Q: The target is the type VI secretion system lipoprotein TssJ from Zooshikella.

Target sequence: MMKKRCSWPMTLCWGLITVAISGCSGVTEKITNLWSSPNAVKEIAVVAEPAANQNSATALDIVFVYENELVKQLPDTGPKWFQARAQWQQQYPQQFEWISLQIPPGQQVKQVTLPDRASDAQYIVGFANYLTEQGQYPFNLTPLKQVQIRLQADRIEVIDKTMN

Starting minibinder: SREFEREVRRLLERLRRSIAEVLESASDGDPFEVPLGEYRFPGGATIEVDLPRPDPDSWEVRVRIRRASPEEREEFVREVAAALGLPVVLER

Predicted starting complex, target first:
Amino acid sequence: MMKKRCSWPMTLCWGLITVAISGCSGVTEKITNLWSSPNAVKEIAVVAEPAANQNSATALDIVFVYENELVKQLPDTGPKWFQARAQWQQQYPQQFEWISLQIPPGQQVKQVTLPDRASDAQYIVGFANYLTEQGQYPFNLTPLKQVQIRLQADRIEVIDKTMN
Amino acid sequence: SREFEREVRRLLERLRRSIAEVLESASDGDPFEVPLGEYRFPGGATIEVDLPRPDPDSWEVRVRIRRASPEEREEFVREVAAALGLPVVLER
Repeated sequence: MMKKRCSWPMTLCWGLITVAISGCSGVTEKITNLWSSPNAVKEIAVVAEPAANQNSATALDIVFVYENELVKQLPDTGPKWFQARAQWQQQYPQQFEWISLQIPPGQQVKQVTLPDRASDAQYIVGFANYLTEQGQYPFNLTPLKQVQIRLQADRIEVIDKTMN
Repeated sequence: SREFEREVRRLLERLRRSIAEVLESASDGDPFEVPLGEYRFPGGATIEVDLPRPDPDSWEVRVRIRRASPEEREEFVREVAAALGLPVVLER
């Protein structure tokens, strides 16, 4: 029995899928859907498991959006973001920025250096160049305080080290 | 391009050696950051590399790339991370 009690998706695959969904990295999904929460981010760490991205280095962008109107224009996968980011910089030079990281398997960045304006961001989202589709979905960091981005073999898990 | 790939390999070998020297001599009182130089490629691209230590037990490679195509940037960053085994932070 899953503690997440995601009532809707549960009817389909209770014996199988719901077991793995903690509300789905779902802490991030639930928080995002539930609150439209203000930016709580104070720290970001990245930890790449030994098999991260099928034993490949991971390109990871953390994007800080300063205008709410741009959030709906964000690409819906990492690869699309990486293709679009140069044009975004040209079109919106002061309305967003990003940090680019390349992280080998088994490595970590204990504390990502945040931009000076990070606390002003309306939305903070991660994009990665994962080989698998599961790792290509964007992940919303906005409502989390002490963020740990965990790069796994086929997916990315996001944890708030404050546990709430 | 083949010429870019060859120059990347030369740079990586130099960086690997320089980084090994820094890591071997590092102590708690050392600077937060070690510059590793600026490198010019035949096609006009330039790459500036630094080795910051944001925490006492962590090292990163910071790279600033200018006048490089998107493909050259992607290739260099991928090769650096893989070859050096350290996280790479790209700056604009």

A: All structures and binding changes here are computed from predicted interfaces, not measured.

Q: Round 1 puts aspartate in place of the binder's Pro70 and alanine in place of Val77, both in helix 2. Pro70 has no steady target contact, while Val77 rests against target Gln102. Would this variant beat the starting design?

A: Probably not; they are predicted to be about even, so the start remains the running best. Asp70 only grazes target Arg85 and Ala86, and Ala77 hardly reaches Gln102. New hydrogen bonds, from binder Arg62 to target Thr113 and binder Glu74 to Gln102, may offset the lost packing.

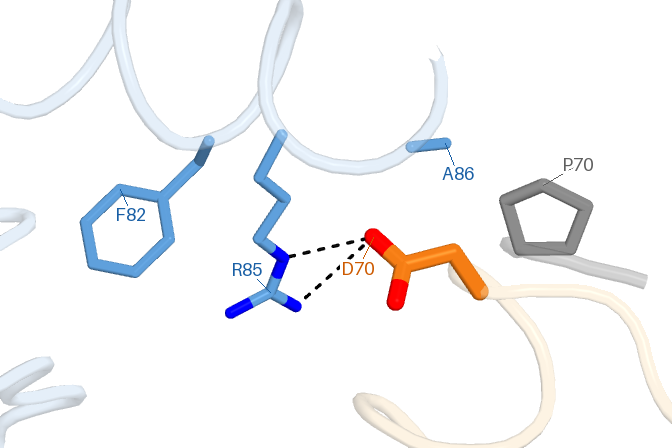
Aspartate (orange) in place of Pro70 (gray), with target Phe82, Arg85 and Ala86 (blue). Each close-up shows one of several predicted models, with close polar atoms joined by dashes; some don't hold up in repeat predictions, and the text doesn't count them.

Q: Round 2 tries serine in place of Val88, in strand 4, whose backbone hydrogen-bonds to that of target Gln102. Is it an upgrade?

A: No, it's a large predicted downgrade, with no reliable binding pose. Serine has the same backbone groups, but valine favors a strand conformation and offers nonpolar packing, so it may hold this segment in shape for pairing.

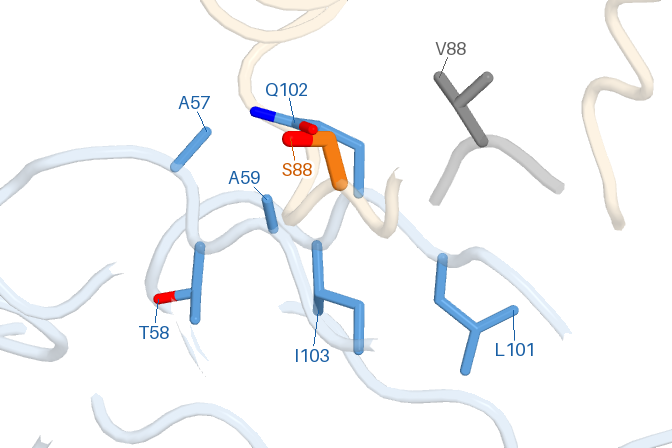
Serine in place of Val88, overlaid on the earlier pose, with target Leu101, Gln102 and Ile103.

Q: Round 3 has methionine in place of Leu86 and serine in place of Pro87. In this loop, Leu86 brushes target Gln102 and Pro104, and Pro87 lies against target Gln107 and Val109. Does the complex strengthen or weaken?

A: It weakens greatly in the model, which cannot place the binder with confidence. Losing proline's rigidity and packing is a plausible cause, though methionine could also contribute.

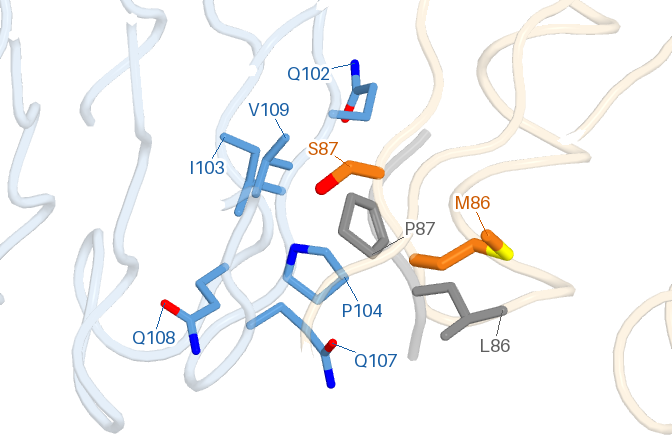
Methionine and serine in place of Leu86 and Pro87, with target Pro104, Gln107 and Val109.

Q: Round 4 puts serine in place of Ala81, which meets target Gln102 from helix 2, and valine in place of the terminal Arg92, which skims target Gln89. Do we lose affinity?

A: Yes, predicted affinity falls. Both positions keep their contacts, and binder Ser58 gains packing against target Lys110, so the contacts don't explain the drop.

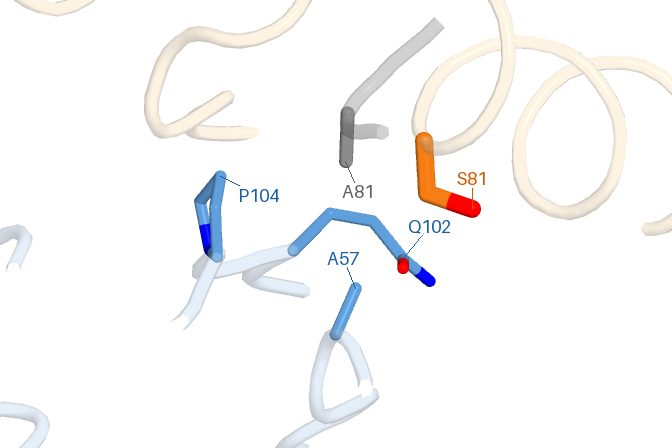
Serine in place of Ala81, with target Ala57, Gln102 and Pro104.

Q: Round 5 brings valine in place of Ile47, in strand 2 with no steady target contact, and histidine in place of Arg78, in helix 2 and just touching target Gln102. Would it outbind the running best?

A: Probably not; the prediction is roughly a tie, and neither mutation is kept. Val47 stays off the target and His78 only grazes Gln102, consistent with a little-changed interface.

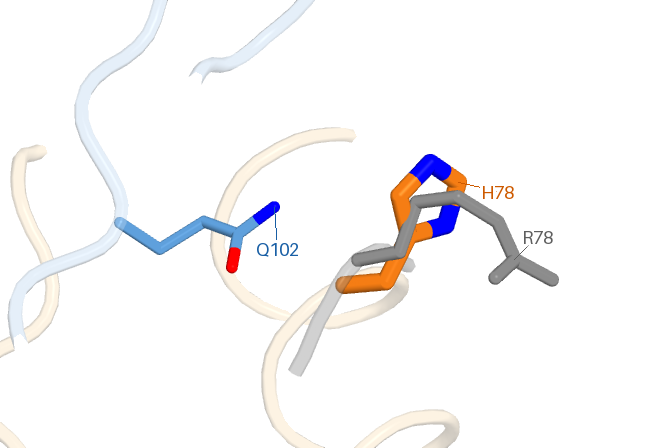
Histidine in place of Arg78, with target Gln102.

Q: Round 6 pairs alanine in place of Val77, which leans on target Gln102, with asparagine in place of loop residue Gly85, whose backbone hydrogen-bonds to target Gln107. Is that an upgrade?

A: Yes, a predicted upgrade, and it becomes the running best. Asn85 keeps the backbone bond, Ala77 barely reaches Gln102, and binder Ala81 gains packing against target Pro104. A smaller residue at 77 may let the helix settle differently, but neither mutation is tested alone.

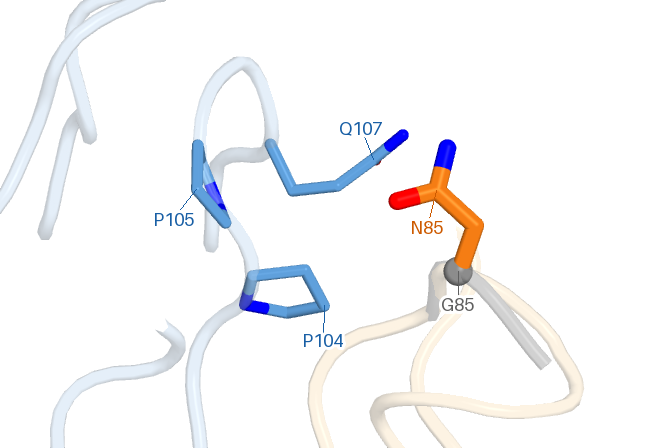
Asparagine in place of Gly85, with target Pro104, Pro105 and Gln107.

Q: Round 7 puts glycine in place of Ser58 and arginine in place of Glu74. Loop residue Ser58 hydrogen-bonds to the backbone of target Gln108 and Lys110 and packs against the latter. Glu74, in helix 2, forms a salt bridge with target Arg85 and a hydrogen bond with Gln102. Is the complex stronger or weaker?

A: Far weaker, by prediction, with no dependable pose. Arginine probably repels Arg85, and glycine would lose serine's side-chain bonds; either could matter.

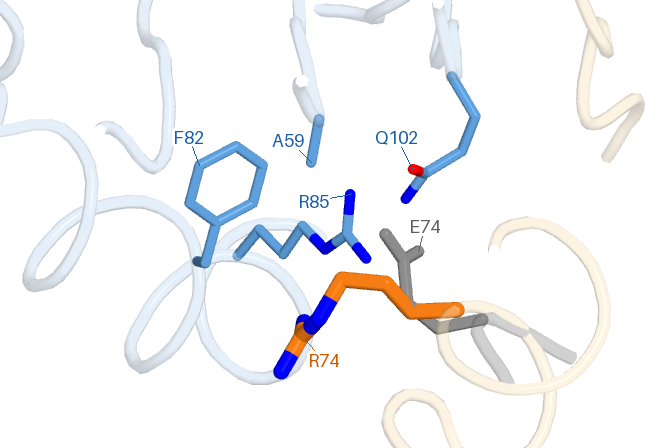
Arginine in place of Glu74, with target Phe82, Arg85 and Gln102.

Q: Round 8 tries tyrosine in place of Ser58, the partner of target Gln108 and Lys110, and isoleucine in place of Asn85, backbone-bonded to target Gln107. Does this cost affinity?

A: Yes, computed affinity drops. Tyr58 lies against target Val109 and Lys110 but loses the hydrogen bonds. Ile85 keeps its bond and adds packing with Gln107, while binder Arg92 meets target Trp98. The added packing may not repay the lost polar contacts.

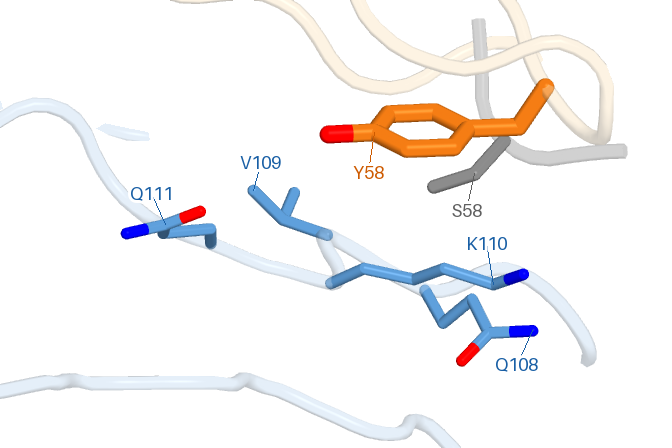
Tyrosine in place of Ser58, with target Gln108, Val109 and Lys110.

Q: Round 9 has methionine in place of Glu74, which engages target Arg85 and Gln102, and tryptophan in place of Ala81, which sits against target Gln102 and Pro104. If built, would it beat the running best?

A: Probably not; it is expected to fall far short, and no convincing pose emerges. Tryptophan may be too bulky for alanine's spot, and methionine cannot form the salt bridge.

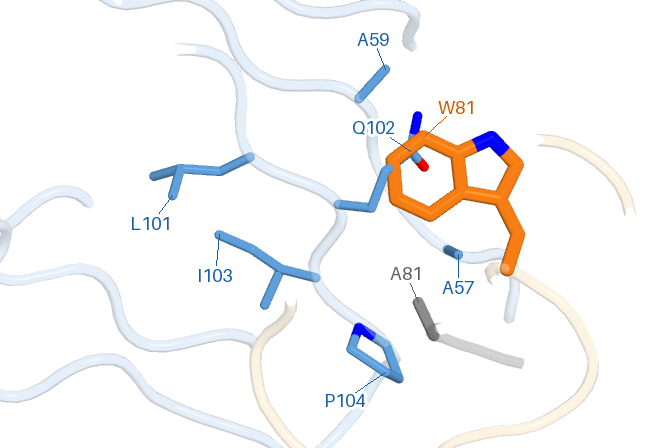
Tryptophan in place of Ala81, overlaid on the earlier pose, with target Ala57, Gln102 and Pro104.

Q: Round 10 puts asparagine in place of Arg53, a loop residue without steady target contact, and isoleucine in place of Leu86, which brushes target Gln102 and Pro104. Is this a step up?

A: No, it's a predicted step down. Both positions touch the target as little as before, but the pose shifts. Isoleucine branches close to the backbone and might reshape its loop, though the contacts don't establish a cause.

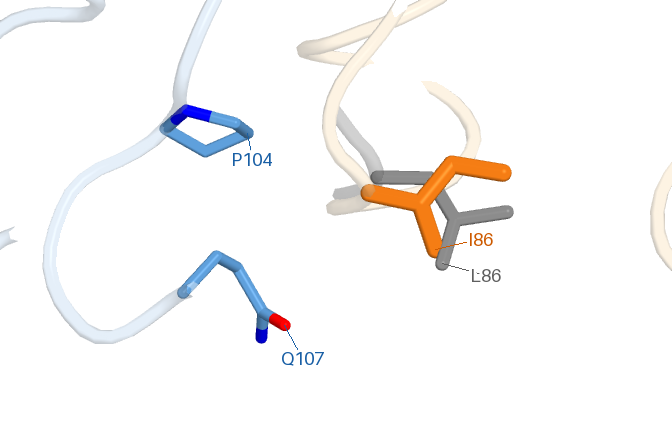
Isoleucine in place of Leu86, with target Pro104 and Gln107.

Q: Round 11 uses leucine in place of Asn85, backbone-bonded to target Gln107, and glutamine in place of Leu90, in strand 4, which pairs backbones with target Ser100. Does that strengthen or weaken binding?

A: It sharply weakens predicted binding and leaves the pose uncertain. Glutamine may remove nonpolar support from the pairing strand, but the change at 85 could share the blame.

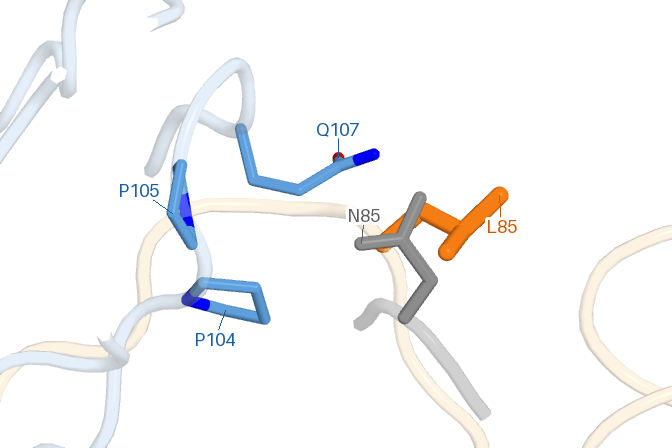
Leucine in place of Asn85, overlaid on the earlier pose, with target Pro104, Pro105 and Gln107.

Q: Round 12 puts glutamate in place of Asp55, a loop residue packed and salt-bridged against target Lys110, and asparagine in place of Val88, the backbone partner of target Gln102. Do we lose affinity?

A: Yes, modelled affinity falls steeply, with no trustworthy pose. As with serine, a polar residue at 88 may unsettle the strand, although glutamate's effect can't be separated out.

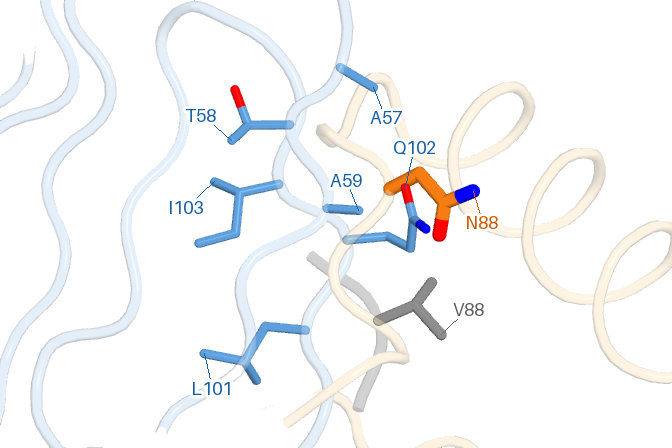
Asparagine in place of Val88, overlaid on the earlier pose, with target Leu101, Gln102 and Ile103.

Q: Round 13 combines threonine in place of Arg40, in strand 1 without steady target contact, and histidine in place of Arg78, which skims target Gln102. Would it beat the running best?

A: Most likely, yes; predicted binding improves, and both mutations carry forward. Thr40 stays off the target, while His78 rests against target Ala57 and hydrogen-bonds to Gln102. Histidine lacks these contacts in round 5, so its fit may depend on its surroundings, perhaps the smaller Ala77. Thr40 could also contribute.

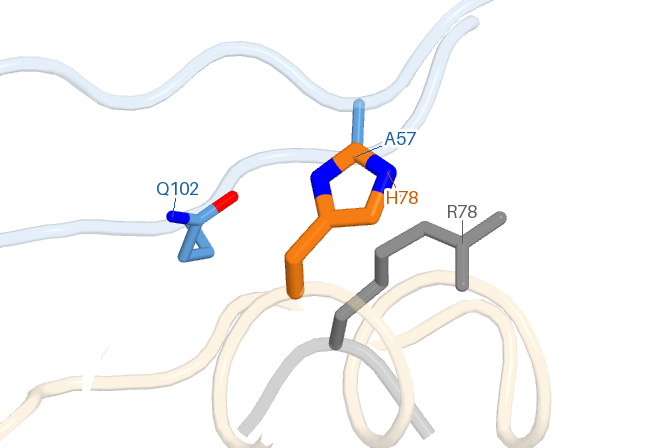
Histidine in place of Arg78, with target Ala57 and Gln102.

Q: Round 14 has glutamine in place of Glu74, salt-bridged to target Arg85 and hydrogen-bonded to Gln102, and valine in place of Leu84, in helix 2 with no steady target contact. Is it an upgrade?

A: Yes, the model makes it the new running best. Gln74 hydrogen-bonds to Arg85 and packs against target Ala59 and Phe82; Val84 remains off the interface. Binder Pro70 gains a backbone bond to Arg85 and packing with target Ala86, and His78 settles against Gln102, while binder Ser58 loses its Gln108 bond and Lys110 packing. A neutral amide may suit this partly nonpolar patch, though the mutations aren't tested separately.

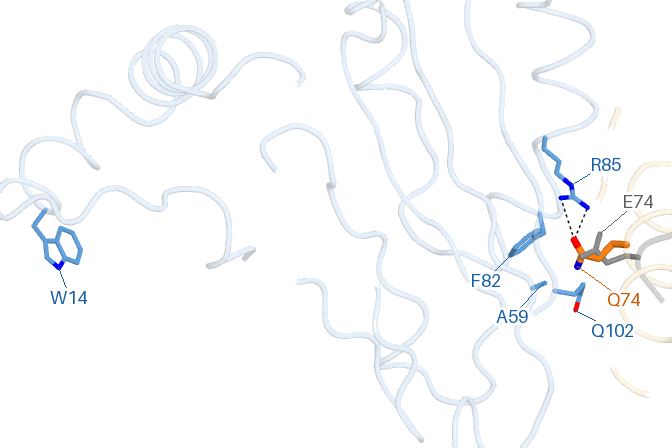
Glutamine in place of Glu74, with target Ala59, Phe82 and Arg85.

Q: Round 15 puts alanine in place of Glu71, which grazes target Phe82 from helix 2, and valine in place of Leu86, lightly touching target Gln102 and Pro104. Does the complex strengthen or weaken?

A: It is predicted to weaken greatly. Ala71 has no steady contact, Val86 keeps its light touches, and binder Pro87 gains packing with Pro104. But Pro70 loses target Arg85 and Ala86, and Gln74 loses Phe82, suggesting that this end of the helix sits less well.

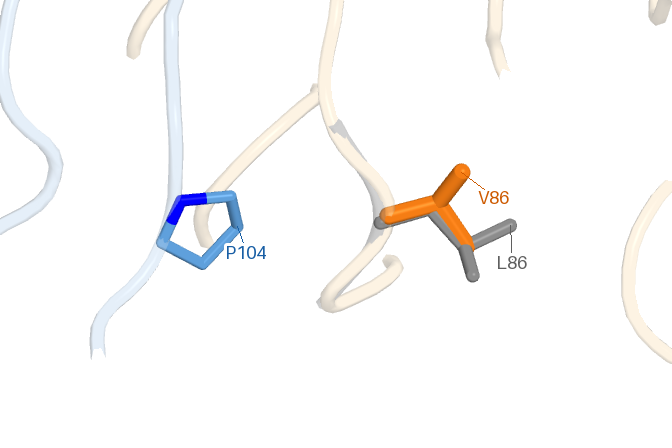
Valine in place of Leu86, with target Pro104.

Q: Round 16 tries only aspartate in place of Pro70, which now bonds through its backbone to target Arg85 and rests against Ala86. Do we lose affinity?

A: No, we gain predicted affinity, and this becomes the running best. Asp70 packs against both residues and forms a salt bridge with Arg85, the likely source of the gain. In round 1, Glu74 is still there to supply a negative charge, which may explain why aspartate barely engages then.

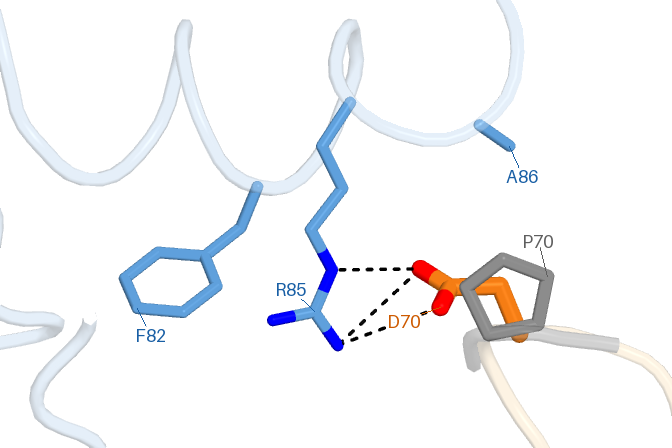
Aspartate in place of Pro70, with target Phe82, Arg85 and Ala86.

Q: Round 17 puts methionine in place of Glu60, a loop residue just reaching target Val109. Would it outdo the running best?

A: Probably not; predicted binding is about even, so Glu60 stays. Met60 does pack against Val109, but that nonpolar contact apparently brings little net benefit.

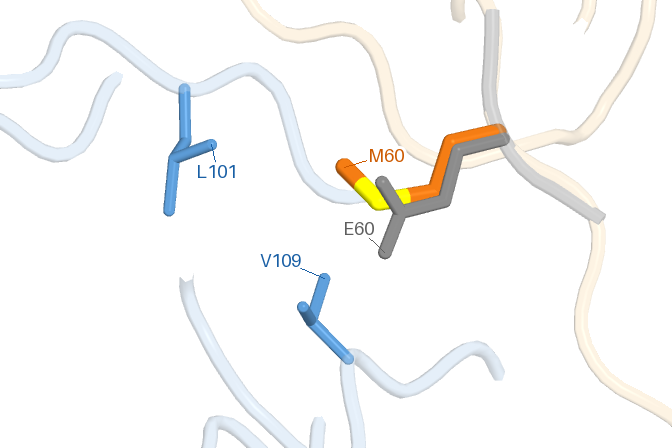
Methionine in place of Glu60, with target Leu101 and Val109.

Q: Round 18 has proline in place of Asp57, a loop residue salt-bridged to target Lys110, and valine in place of Asn85, backbone-bonded to target Gln107. Is it an upgrade?

A: No, it's a large predicted downgrade without a reliable pose. Proline removes the charge and constrains the backbone, while valine may resist a turn that glycine and asparagine allow. Either could be responsible.

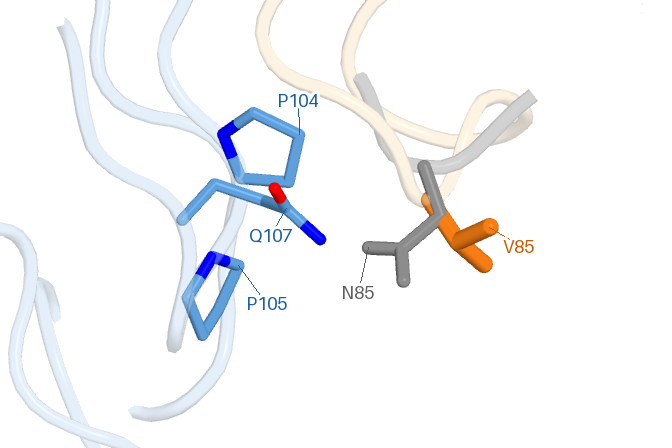
Valine in place of Asn85, overlaid on the earlier pose, with target Pro104, Pro105 and Gln107.

Q: Which design is best overall?

A: The one from round 16, predicted to bind far better than the start, with a confidently modelled interface. Its mutations leave Thr40, Asp70, Gln74, Ala77, His78, Val84 and Asn85.

Final sequence: SREFEREVRRLLERLRRSIAEVLESASDGDPFEVPLGEYTFPGGATIEVDLPRPDPDSWEVRVRIRRASDEERQEFAHEVAAAVNLPVVLER

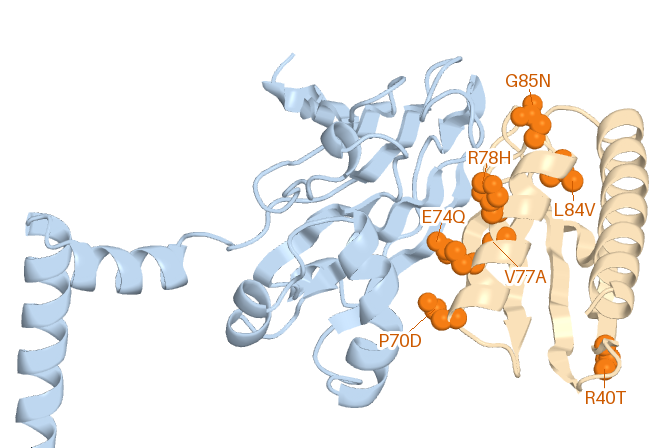
The final complex, with the target pale blue, the binder pale orange and the mutated side chains as orange spheres.

Q: What does this target want from a binder?

A: The predictions favor a nonpolar strand that pairs with the target's backbone: binder Val88 with Gln102 and Leu90 with Ser100, with Val89 against target Leu101. In the preceding loop, they favor Asn85, Leu86 and Pro87, whose ring meets target Gln107 and Val109.

Along helix 2, they favor an acid at 70 for target Arg85, a neutral amide at 74 for target Phe82 and Arg85, histidine at 78 for target Ala57 and Gln102, and small alanines at 77 and 81, the latter against target Gln102 and Pro104. Binder Asp55 and Asp57 supply negative charge for target Lys110.

The clearest thing to avoid is a polar residue at 88, since serine alone sharply lowers predicted binding. Paired mutations argue more tentatively against positive charge at 74, bulk or polarity at 81, branched nonpolar residues at 85, and replacing Leu86.